# Binder mutations against a RelE/ParE family toxin

The target is a type II toxin-antitoxin system RelE/ParE family toxin from a Verrucomicrobiota bacterium, or possibly one domain of it.

Target sequence: MVVGGSRPTCDSAHRSGFGTSACAHPIHCVVNVRKTDAFLADVQRQFEWYAIHAGWDVAEHYLAAVEAACQLLGRHPQLGPRGGFVHPRLREWRSFVVFRPFKKHMVFYEVTGDDVVMRRAMHGHRDLPRRLLEPPGTP

Starting minibinder: DIEALLAFLAQFLKGFAKLLRKARKSPNFPRVYRANRHEIEKLPRKLQEFLEKNARGEVTRDEIWELMVFLVELIRRIRRQLEEEEEQ

Computed backbone of the complex, before any changes:
């Protein structure tokens, strides 16, 4: 990513008169989306499953939908609700349902400083806390 | 894991080649090619540069992901353009 610095206007968050709207960082223009190894492994495994069982076109659509979700979350980091997980490592994680037709797929991420960090991608809702803490599928 | 991600990318390249072979048979291919000319004609050089970096062990995970996304977006756009012309 080339640093142009030509679109810097997010620096205008001095609205302390409206209560607690403290913008420590410009809204969306400098938030980077990083993808962890676990996230990439989750996506790869799901892609391969779709390629084998549903067809290459569906697998490509899945990858595009996941990337679109990542880009949206980079612009709107607070869009996904906090998951309400009790486990200390998951407490700050947020979730986001992937776009149609993949509405049973979720991505899990957290906002750390200037980054949106994509942590996991899961299908279904069963036993999420346990599955989120386990390593990705077979290495 | 870089190796797993590289295998992932190889599958996208195979899929793209198949799409282009099918697209070349369409009577609308000249128009679809023209609409995507800039991206299609960049691809050989992007791939050559990528392969040279890979041979030196200098390819990063982000670069692999970016190339995969580039391919997927191009594949989907071409496929969509071909389908739109079939709907008349």
């Amino acid at each position: 990513m080339v640093v142009g610095g030509s679109r810097p206007t997010c620096d205008s968050a001095h609205r302390s008169g409206f209560g607690t709207s403290a913008c420590a960082h410009p809204i969306h223009c400098v938030v980077n989306v990083r993808k962890t190894d676990a996230f990439l492994a989750d996506v790869q495994r799901q892609f391969e499953w779709y390629a084998i069982h549903a067809g290459w076109d569906v697998a490509e659509h899945y990858l595009a939908a996941v990337e679109a979700a990542c880009q949206l979350l980079g612009r709107h980091p607070q869009l996904g609700p906090r998951g309400g997980f009790v486990h200390p490592r998951l407490r700050e994680w947020r979730s986001f349902v992937v776009f149609r037709p993949f509405k049973k797929h979720m991505v899990f991420y957290e906002v750390t400083g200037d980054d949106v960090v994509m942590r996991r991608a899961m299908h279904g809702h069963r036993d999420l806390p346990r599955r989120l803490l386990e390593p990705p599928g077979t290495p | 894991d870089i190796e797993a991600l590289l295998a992932f990318l190889a599958q996208f390249l195979k899929g793209f080649a198949k799409l282009l072979r099918k697209a070349r048979k369409s009577p609308n291919f000249p128009r679809v090619y023209r609409a995507n000319r800039h991206e299609i004609e960049k691809l050989p050089r992007k791939l050559q540069e990528f392969l040279e970096k890979n041979a030196r062990g200098e390819v990063t995970r982000d670069e692999i992901w970016e190339l995969m996304v580039f391919l997927v977006e191009l594949i989907r756009r071409i496929r969509r353009q071909l389908e739109e012309e079939e709907e008349q």

All structures and binding outcomes here are predictions from modelled complexes, and none is measured.

## Helix 3 and the aromatic side chains

Candidate 1, I75V+R79T, is predicted to weaken binding relative to the starting design, our initial reference. In the reference, Arg79 on binder helix 3 forms a salt bridge with target Glu60, which nearby Ile75 only grazes. The candidate has no reliable pose. Threonine cannot replace the charge pair, a plausible cost, though the two mutations are not separated.

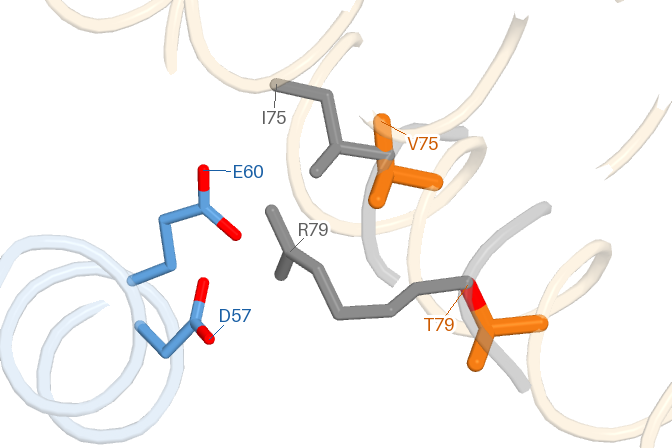
I75V+R79T beside target Asp57 and Glu60, with old side chains gray, new ones orange and target residues blue. Dashes in these pictures mark polar contacts in a single prediction; some don't hold up in repeat predictions, and the text doesn't count them.

For candidate 2, D1L+E73R, the predicted verdict is worse binding. Binder Asp1, at the chain's start, has no lasting target contact, and Glu73 on helix 3 just brushes target Ala64. The mutant cannot be placed with confidence, and these sparse contacts do not explain why.

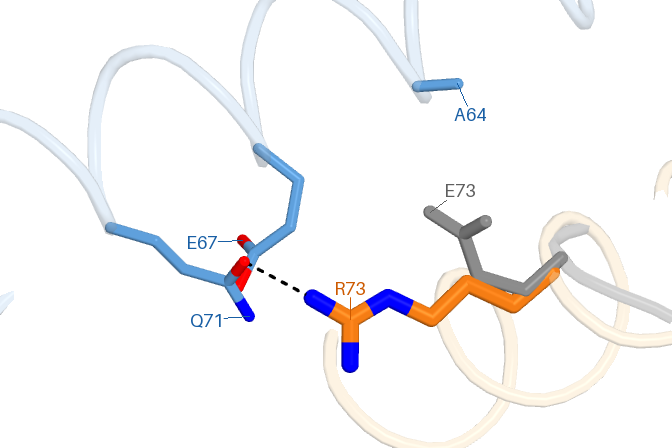
E73R with target Ala64, Glu67 and Gln71.

Carrying F8L+W65Y, candidate 3 is expected to bind more weakly than the reference. Phe8 on binder helix 1 rests against target Phe47, while Trp65 on helix 3 covers target Leu40, Val43 and Leu63. Shrinking both side chains at once may leave too little hydrophobic packing, but no dependable pose emerges and neither mutation can be singled out.

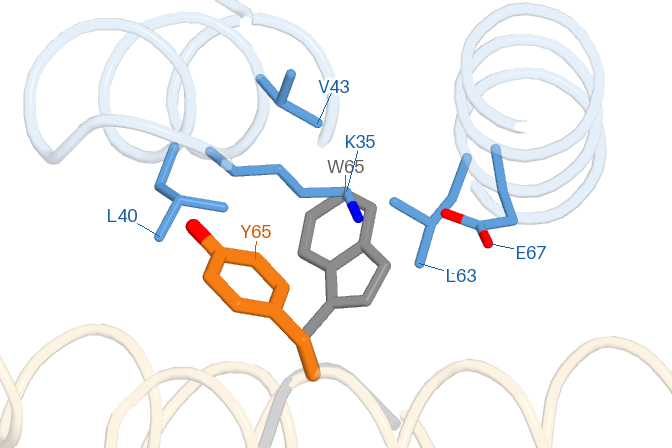
W65Y, laid onto the reference pose, with target Lys35, Leu40, Val43, Leu63 and Glu67.

## Around target Asp57 and Glu60

When G15R is introduced in candidate 4, predicted binding improves. Gly15 on binder helix 1 has no side chain and no steady contact. Arginine reaches across, lies against target Trp56 and forms salt bridges with target Asp57 and Glu60. The gain probably comes from pairing a long, positively charged side chain with an aromatic ring and neighbouring carboxylates. This candidate becomes the reference.

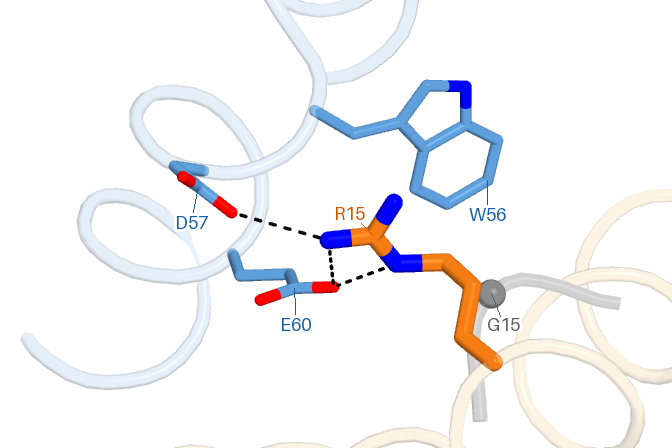
G15R with target Trp56, Asp57 and Glu60.

Candidate 5, R79E, weakens computed binding. In the current reference, binder Arg79 bridges to both Asp57 and Glu60 of the target. Glutamate puts a negative charge beside those same acids, so attraction presumably turns into repulsion. Arg79 stays.

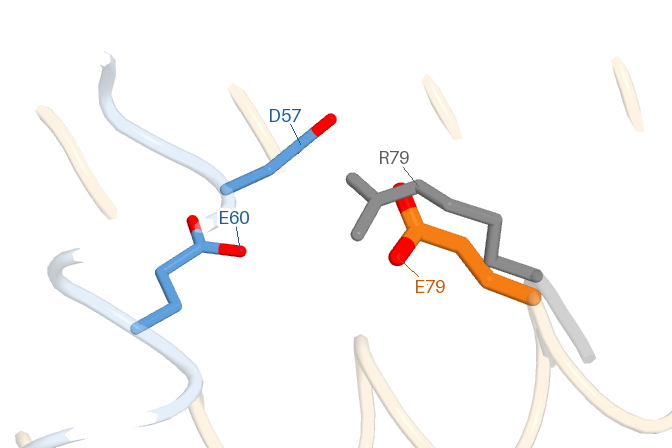
R79E with target Asp57 and Glu60.

The predicted verdict on candidate 6, R76M, is steady binding. Arg76 on binder helix 3 lies along target Glu60 and His61 without a salt bridge. Methionine preserves that packing and adds target Ala64, which suggests that this position uses the length of its side chain more than the charge. The reference is unchanged.

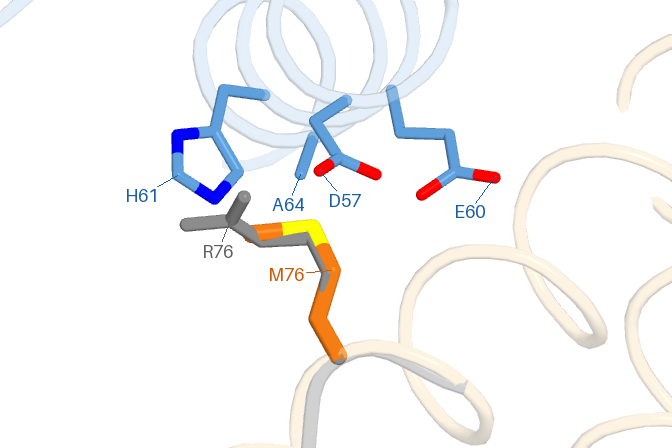
R76M with target Asp57, Glu60, His61 and Ala64.

## Along the face of helix 3

With W65Y+I75R, candidate 7 is predicted to be a stronger binder than the reference. Binder Tyr65 keeps tryptophan's contacts with target Leu40 and Leu63, gives up Val43 and Gln44, and reaches Lys35 on a target strand. At binder position 75, a marginal isoleucine contact becomes arginine salt bridges to target Asp57 and Glu60.

Elsewhere, binder Glu66 pairs with target Lys35, binder Phe12 and Arg15 gain packing on target Leu63 and Glu60 respectively, and binder Arg79 loses its bridge to Glu60. The new charge pairs are a plausible source of the gain, though neither mutation is isolated. W65Y also appears in candidate 3, so its partner mutation or the background seems to matter. Both mutations enter the reference.

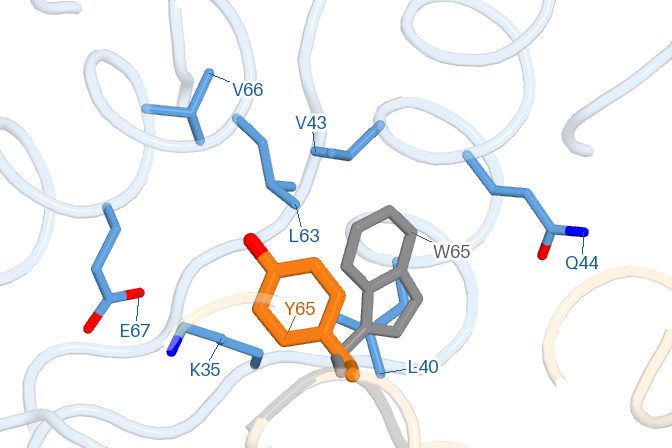
W65Y with target Lys35, Leu40, Val43, Gln44, Leu63, Val66 and Glu67.

Introducing E73M in candidate 8 improves modelled binding. Binder Glu73 only skims target Ala64, Glu67 and Gln71, whereas methionine settles against Ala64 and Glu67. This comes despite binder Phe12 losing target Phe47, and binder Met68 and Val69 losing target Leu63. A flexible, nonpolar side chain probably fits this helical surface better, and it also removes an acid from near Glu67. The arginine in candidate 2 removes that acid too, but comes with another mutation and so offers no clean comparison. Met73 is carried forward.

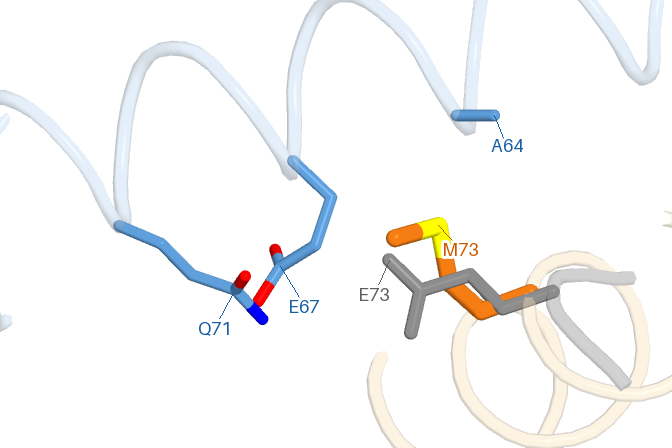
E73M with target Ala64, Glu67 and Gln71.

Candidate 9, Y65F+R76A, is predicted to weaken binding. Binder Phe65 holds the hydrophobic contacts that tyrosine makes in this reference, now including target Val43, and adds Gln44. It no longer reaches target Lys35, however, and the salt bridge from binder Glu66 to that lysine disappears, along with Glu66's close approach to the like-charged target Glu67. Binder Ala76 is too short to retain arginine's packing on target His61. Losses at either position could account for the decline, and the pair is dropped.

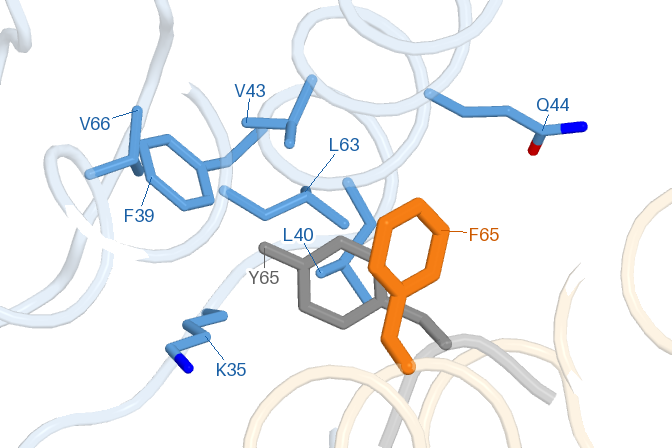
Y65F with target Lys35, Phe39, Leu40, Val43, Gln44, Leu63 and Val66.

## Helix 1 and positions on helix 3

For candidate 10, L5M, the computed verdict is steady binding. Leu5, near the start of binder helix 1, touches target Gln44 and Phe47, while methionine keeps only Gln44. The contact between this position and Phe47 appears dispensable. The reference retains Leu5.

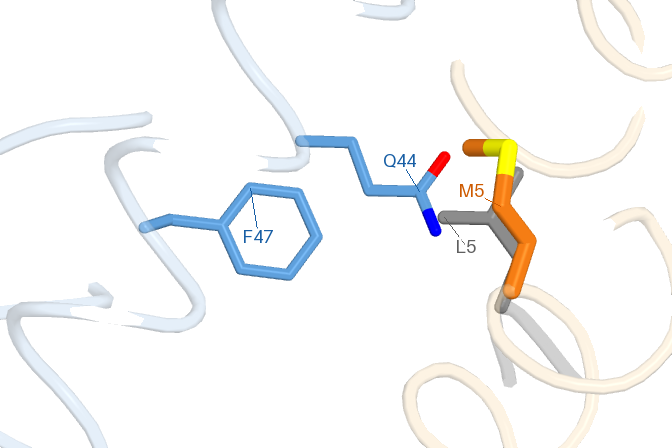
L5M with target Gln44 and Phe47.

Carrying F70Y, candidate 11 is expected to bind about as well as the reference. Position 70 lies on binder helix 3, but neither ring makes a lasting contact with the target. The added hydroxyl has no apparent partner there, and the mutation is not kept.

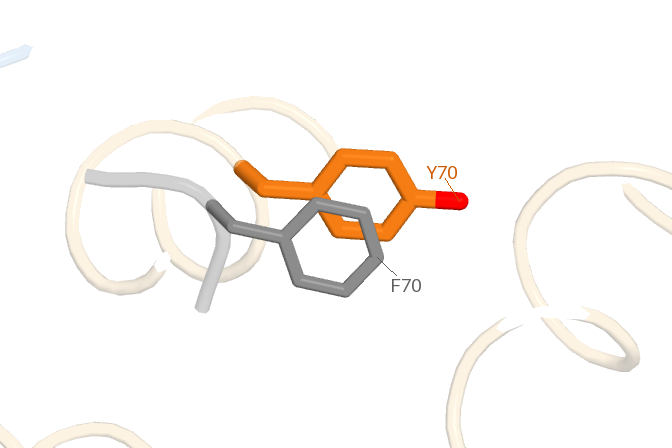
F70Y, with no target residue close enough to draw.

When Q11P is introduced in candidate 12, predicted binding weakens. Binder residue 11 rests on target Trp56 before and after, but the surrounding contacts shift. Binder Leu5 loses target Phe47, Phe12 trades target Leu63 for Phe47, and Met73 loses target Glu67, while binder Met68 and Val69 regain Leu63. Proline lacks a backbone amide hydrogen and tends to bend a helix, so it may disturb how helix 1 sits. Gln11 stays.

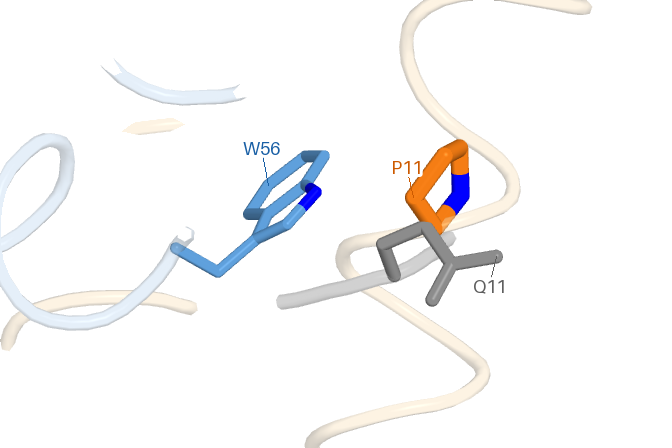
Q11P with target Trp56.

Candidate 13, Q11R+Y65E, is predicted to weaken binding sharply. The reference has binder Gln11 on target Trp56 and binder Tyr65 on target Lys35, Leu40, Val43 and Leu63, while the candidate yields no trustworthy pose. Replacing an aromatic ring with a carboxylate over a largely hydrophobic patch is the likelier cause, even with Lys35 nearby. A contribution from Arg11 cannot be excluded.

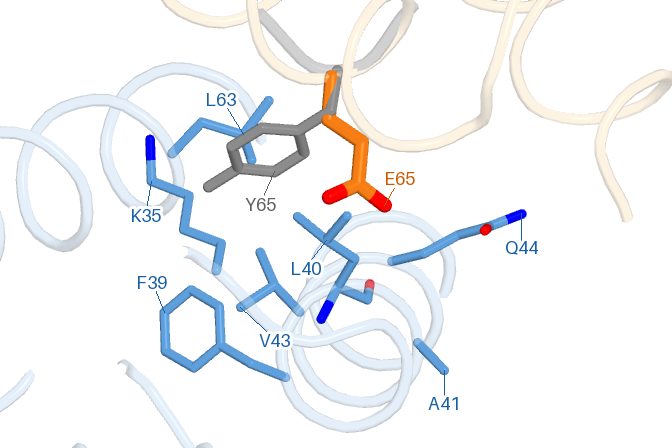
Y65E, laid onto the reference pose, with target Lys35, Phe39, Leu40, Ala41, Val43, Gln44 and Leu63.

## The surfaces around target Phe47, Trp56 and Leu40

The predicted verdict on candidate 14, L5M+F12L+P27K+D62E, is improved binding. On binder helix 1, Leu12 keeps phenylalanine's contacts with target Trp56 and Glu60 and exchanges Leu63 for Phe47. On helix 3, Asp62 hardly reaches target Leu40, but the longer Glu62 lies against both Leu40 and Val3, on a target loop. Binder Val69 also picks up target Leu63, and binder Arg76 picks up target Glu60.

Binder Met5 again touches only target Gln44, and position 27, in a binder loop, stays clear of the target. Since L5M alone is neutral, better fit at positions 12 and 62 is a reasonable inference, although an indirect effect of P27K remains possible. All four mutations pass into the reference.

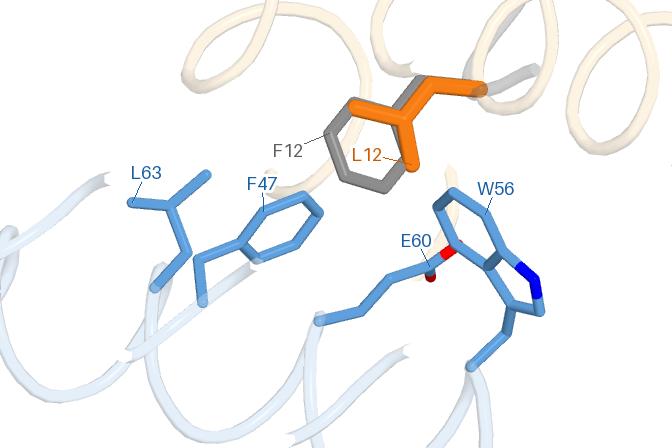
F12L with target Phe47, Trp56, Glu60 and Leu63.

With F8I+R31E, candidate 15 is predicted to bind much like the reference. Binder Ile8 retains phenylalanine's packing on target Phe47, Glu48 and Trp56, missing only Ala51. Binder Leu12 and Met68 lose Phe47 and Arg76 loses target Glu60, while Met68 gains target Leu63. Position 31, on binder helix 2, makes no steady contact with either charge. A ring at position 8 therefore seems optional in this background, but the reference stands.

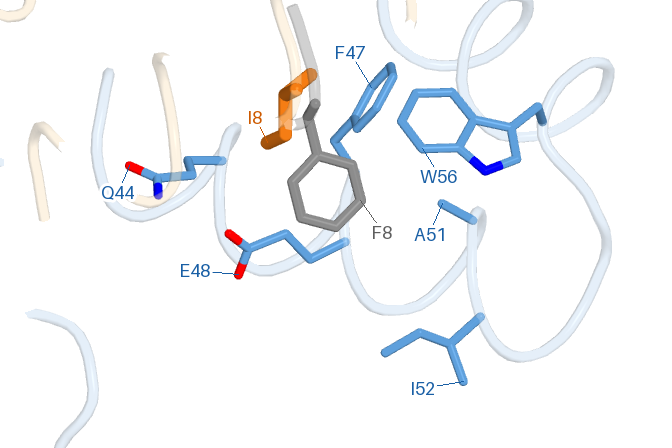
F8I with target Gln44, Phe47, Glu48, Ala51, Ile52 and Trp56.

Introducing M5F+L12E+R61Q+Y65H in candidate 16 weakens computed binding. Binder Phe5 touches target Gln44 just as methionine does. Binder Glu12 hydrogen-bonds to target Trp56, but gives up Phe47 and brings its charge close to target Glu60. On binder helix 3, Gln61 retains only a trace of arginine's packing on target Leu40, and His65 hydrogen-bonds to target Lys35 and keeps Leu40 while losing Val43 and Leu63. The new hydrogen bonds apparently fail to offset the lost packing and the like-charge pairing, though the cost cannot be divided among the mutations. None is kept.

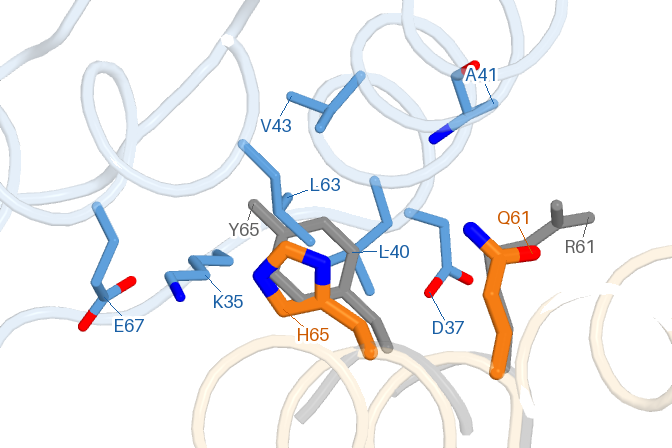
Y65H and R61Q with target Lys35, Asp37, Leu40, Ala41, Val43, Leu63 and Glu67.

## The target helix from Trp56 to Glu67

Candidate 17, R15Y+E62P+R75M+R79I, is predicted to weaken binding greatly. Binder Tyr15 still rests on target Trp56 and hydrogen-bonds to Glu60, binder Met75 merely packs against Glu60, and binder Ile79 has no steady contact. All the salt bridges that these arginines make to the Asp57 and Glu60 patch are gone. Binder Pro62 keeps target Leu40 but loses Val3, and may strain helix 3. Loss of charge complementarity is the most plausible explanation, in line with candidates 4 and 5, although the proline may add to it.

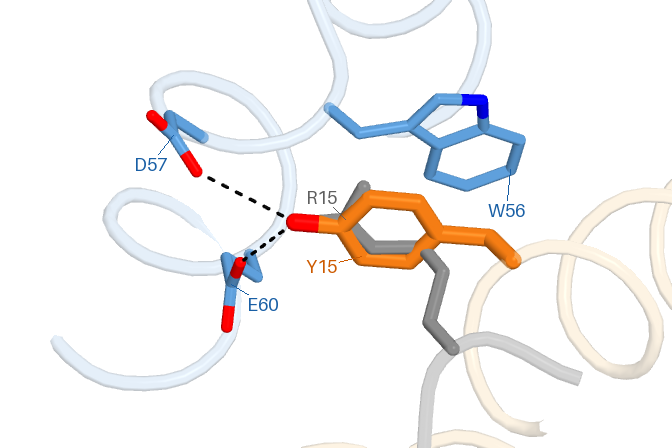
R15Y with target Trp56, Asp57 and Glu60.

For candidate 18, L51R+V69A, the predicted verdict is steady binding. Position 51 on binder helix 2 stays off the target. Binder Ala69 keeps valine's contact with target Glu67 but loses Leu63. Binder Tyr65 gains packing and a hydrogen bond with Glu67, and binder Asp1 gains a backbone hydrogen bond with target Gln44, while binder Phe8 and Arg76 lose target Ala51 and Glu60 respectively. These small changes may cancel out, and the reference is retained.

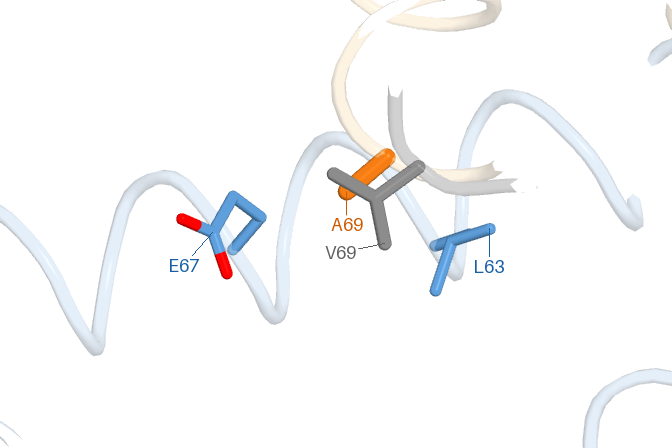
V69A with target Leu63 and Glu67.

## What the target wants from a binder

The best design overall is candidate 14, which carries L5M+F12L+G15R+P27K+D62E+W65Y+E73M+I75R. It has a confidently modelled interface and is predicted to bind far better than the starting design.

Final sequence: DIEAMLAFLAQLLKRFAKLLRKARKSKNFPRVYRANRHEIEKLPRKLQEFLEKNARGEVTREEIYELMVFLVMLRRRIRRQLEEEEEQ

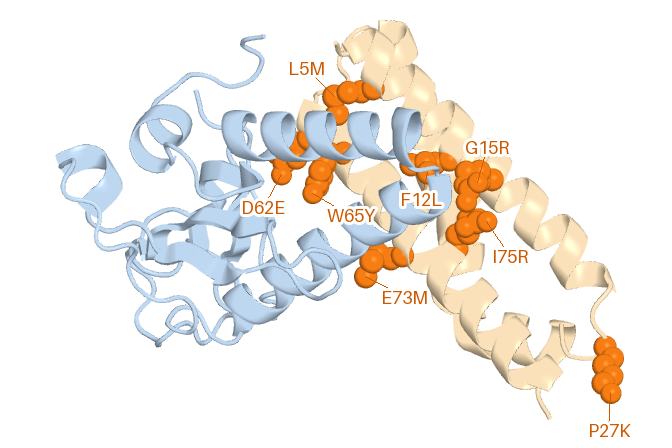
The whole final complex, with the target pale blue, the binder pale orange and side chains that differ from the start shown as orange spheres.

The predictions favor positive charge facing target Asp57 and Glu60, supplied by arginines at binder positions 15, 75 and 79. The evidence is most direct at 15 and 79, where single mutations are tested, and Arg15 also packs on target Trp56.

They also favor nonpolar coverage beside that acidic patch. Binder Phe8 and Leu12 meet target Phe47 and Trp56, with binder Met68 also on Phe47 and Gln11 on Trp56, and isoleucine appears acceptable at position 8. Binder Tyr65 spans target Leu40, Val43 and Leu63 and reaches Lys35, which pairs with binder Glu66. The long side chains of binder Arg61 and Glu62 add packing on Leu40. Methionine suits position 73, against target Ala64 and Glu67, and either arginine or methionine serves at 76, against target His61.

The predictions argue against an acid at binder position 79 and proline at 11. With less certainty, because the mutations come in groups, they also disfavor removing the arginines together, an acid at 12, a smaller polar or acidic side chain at 65, and alanine at 76. The substitutions tested at binder positions 31, 51 and 70, which make no steady target contact, appear to matter little.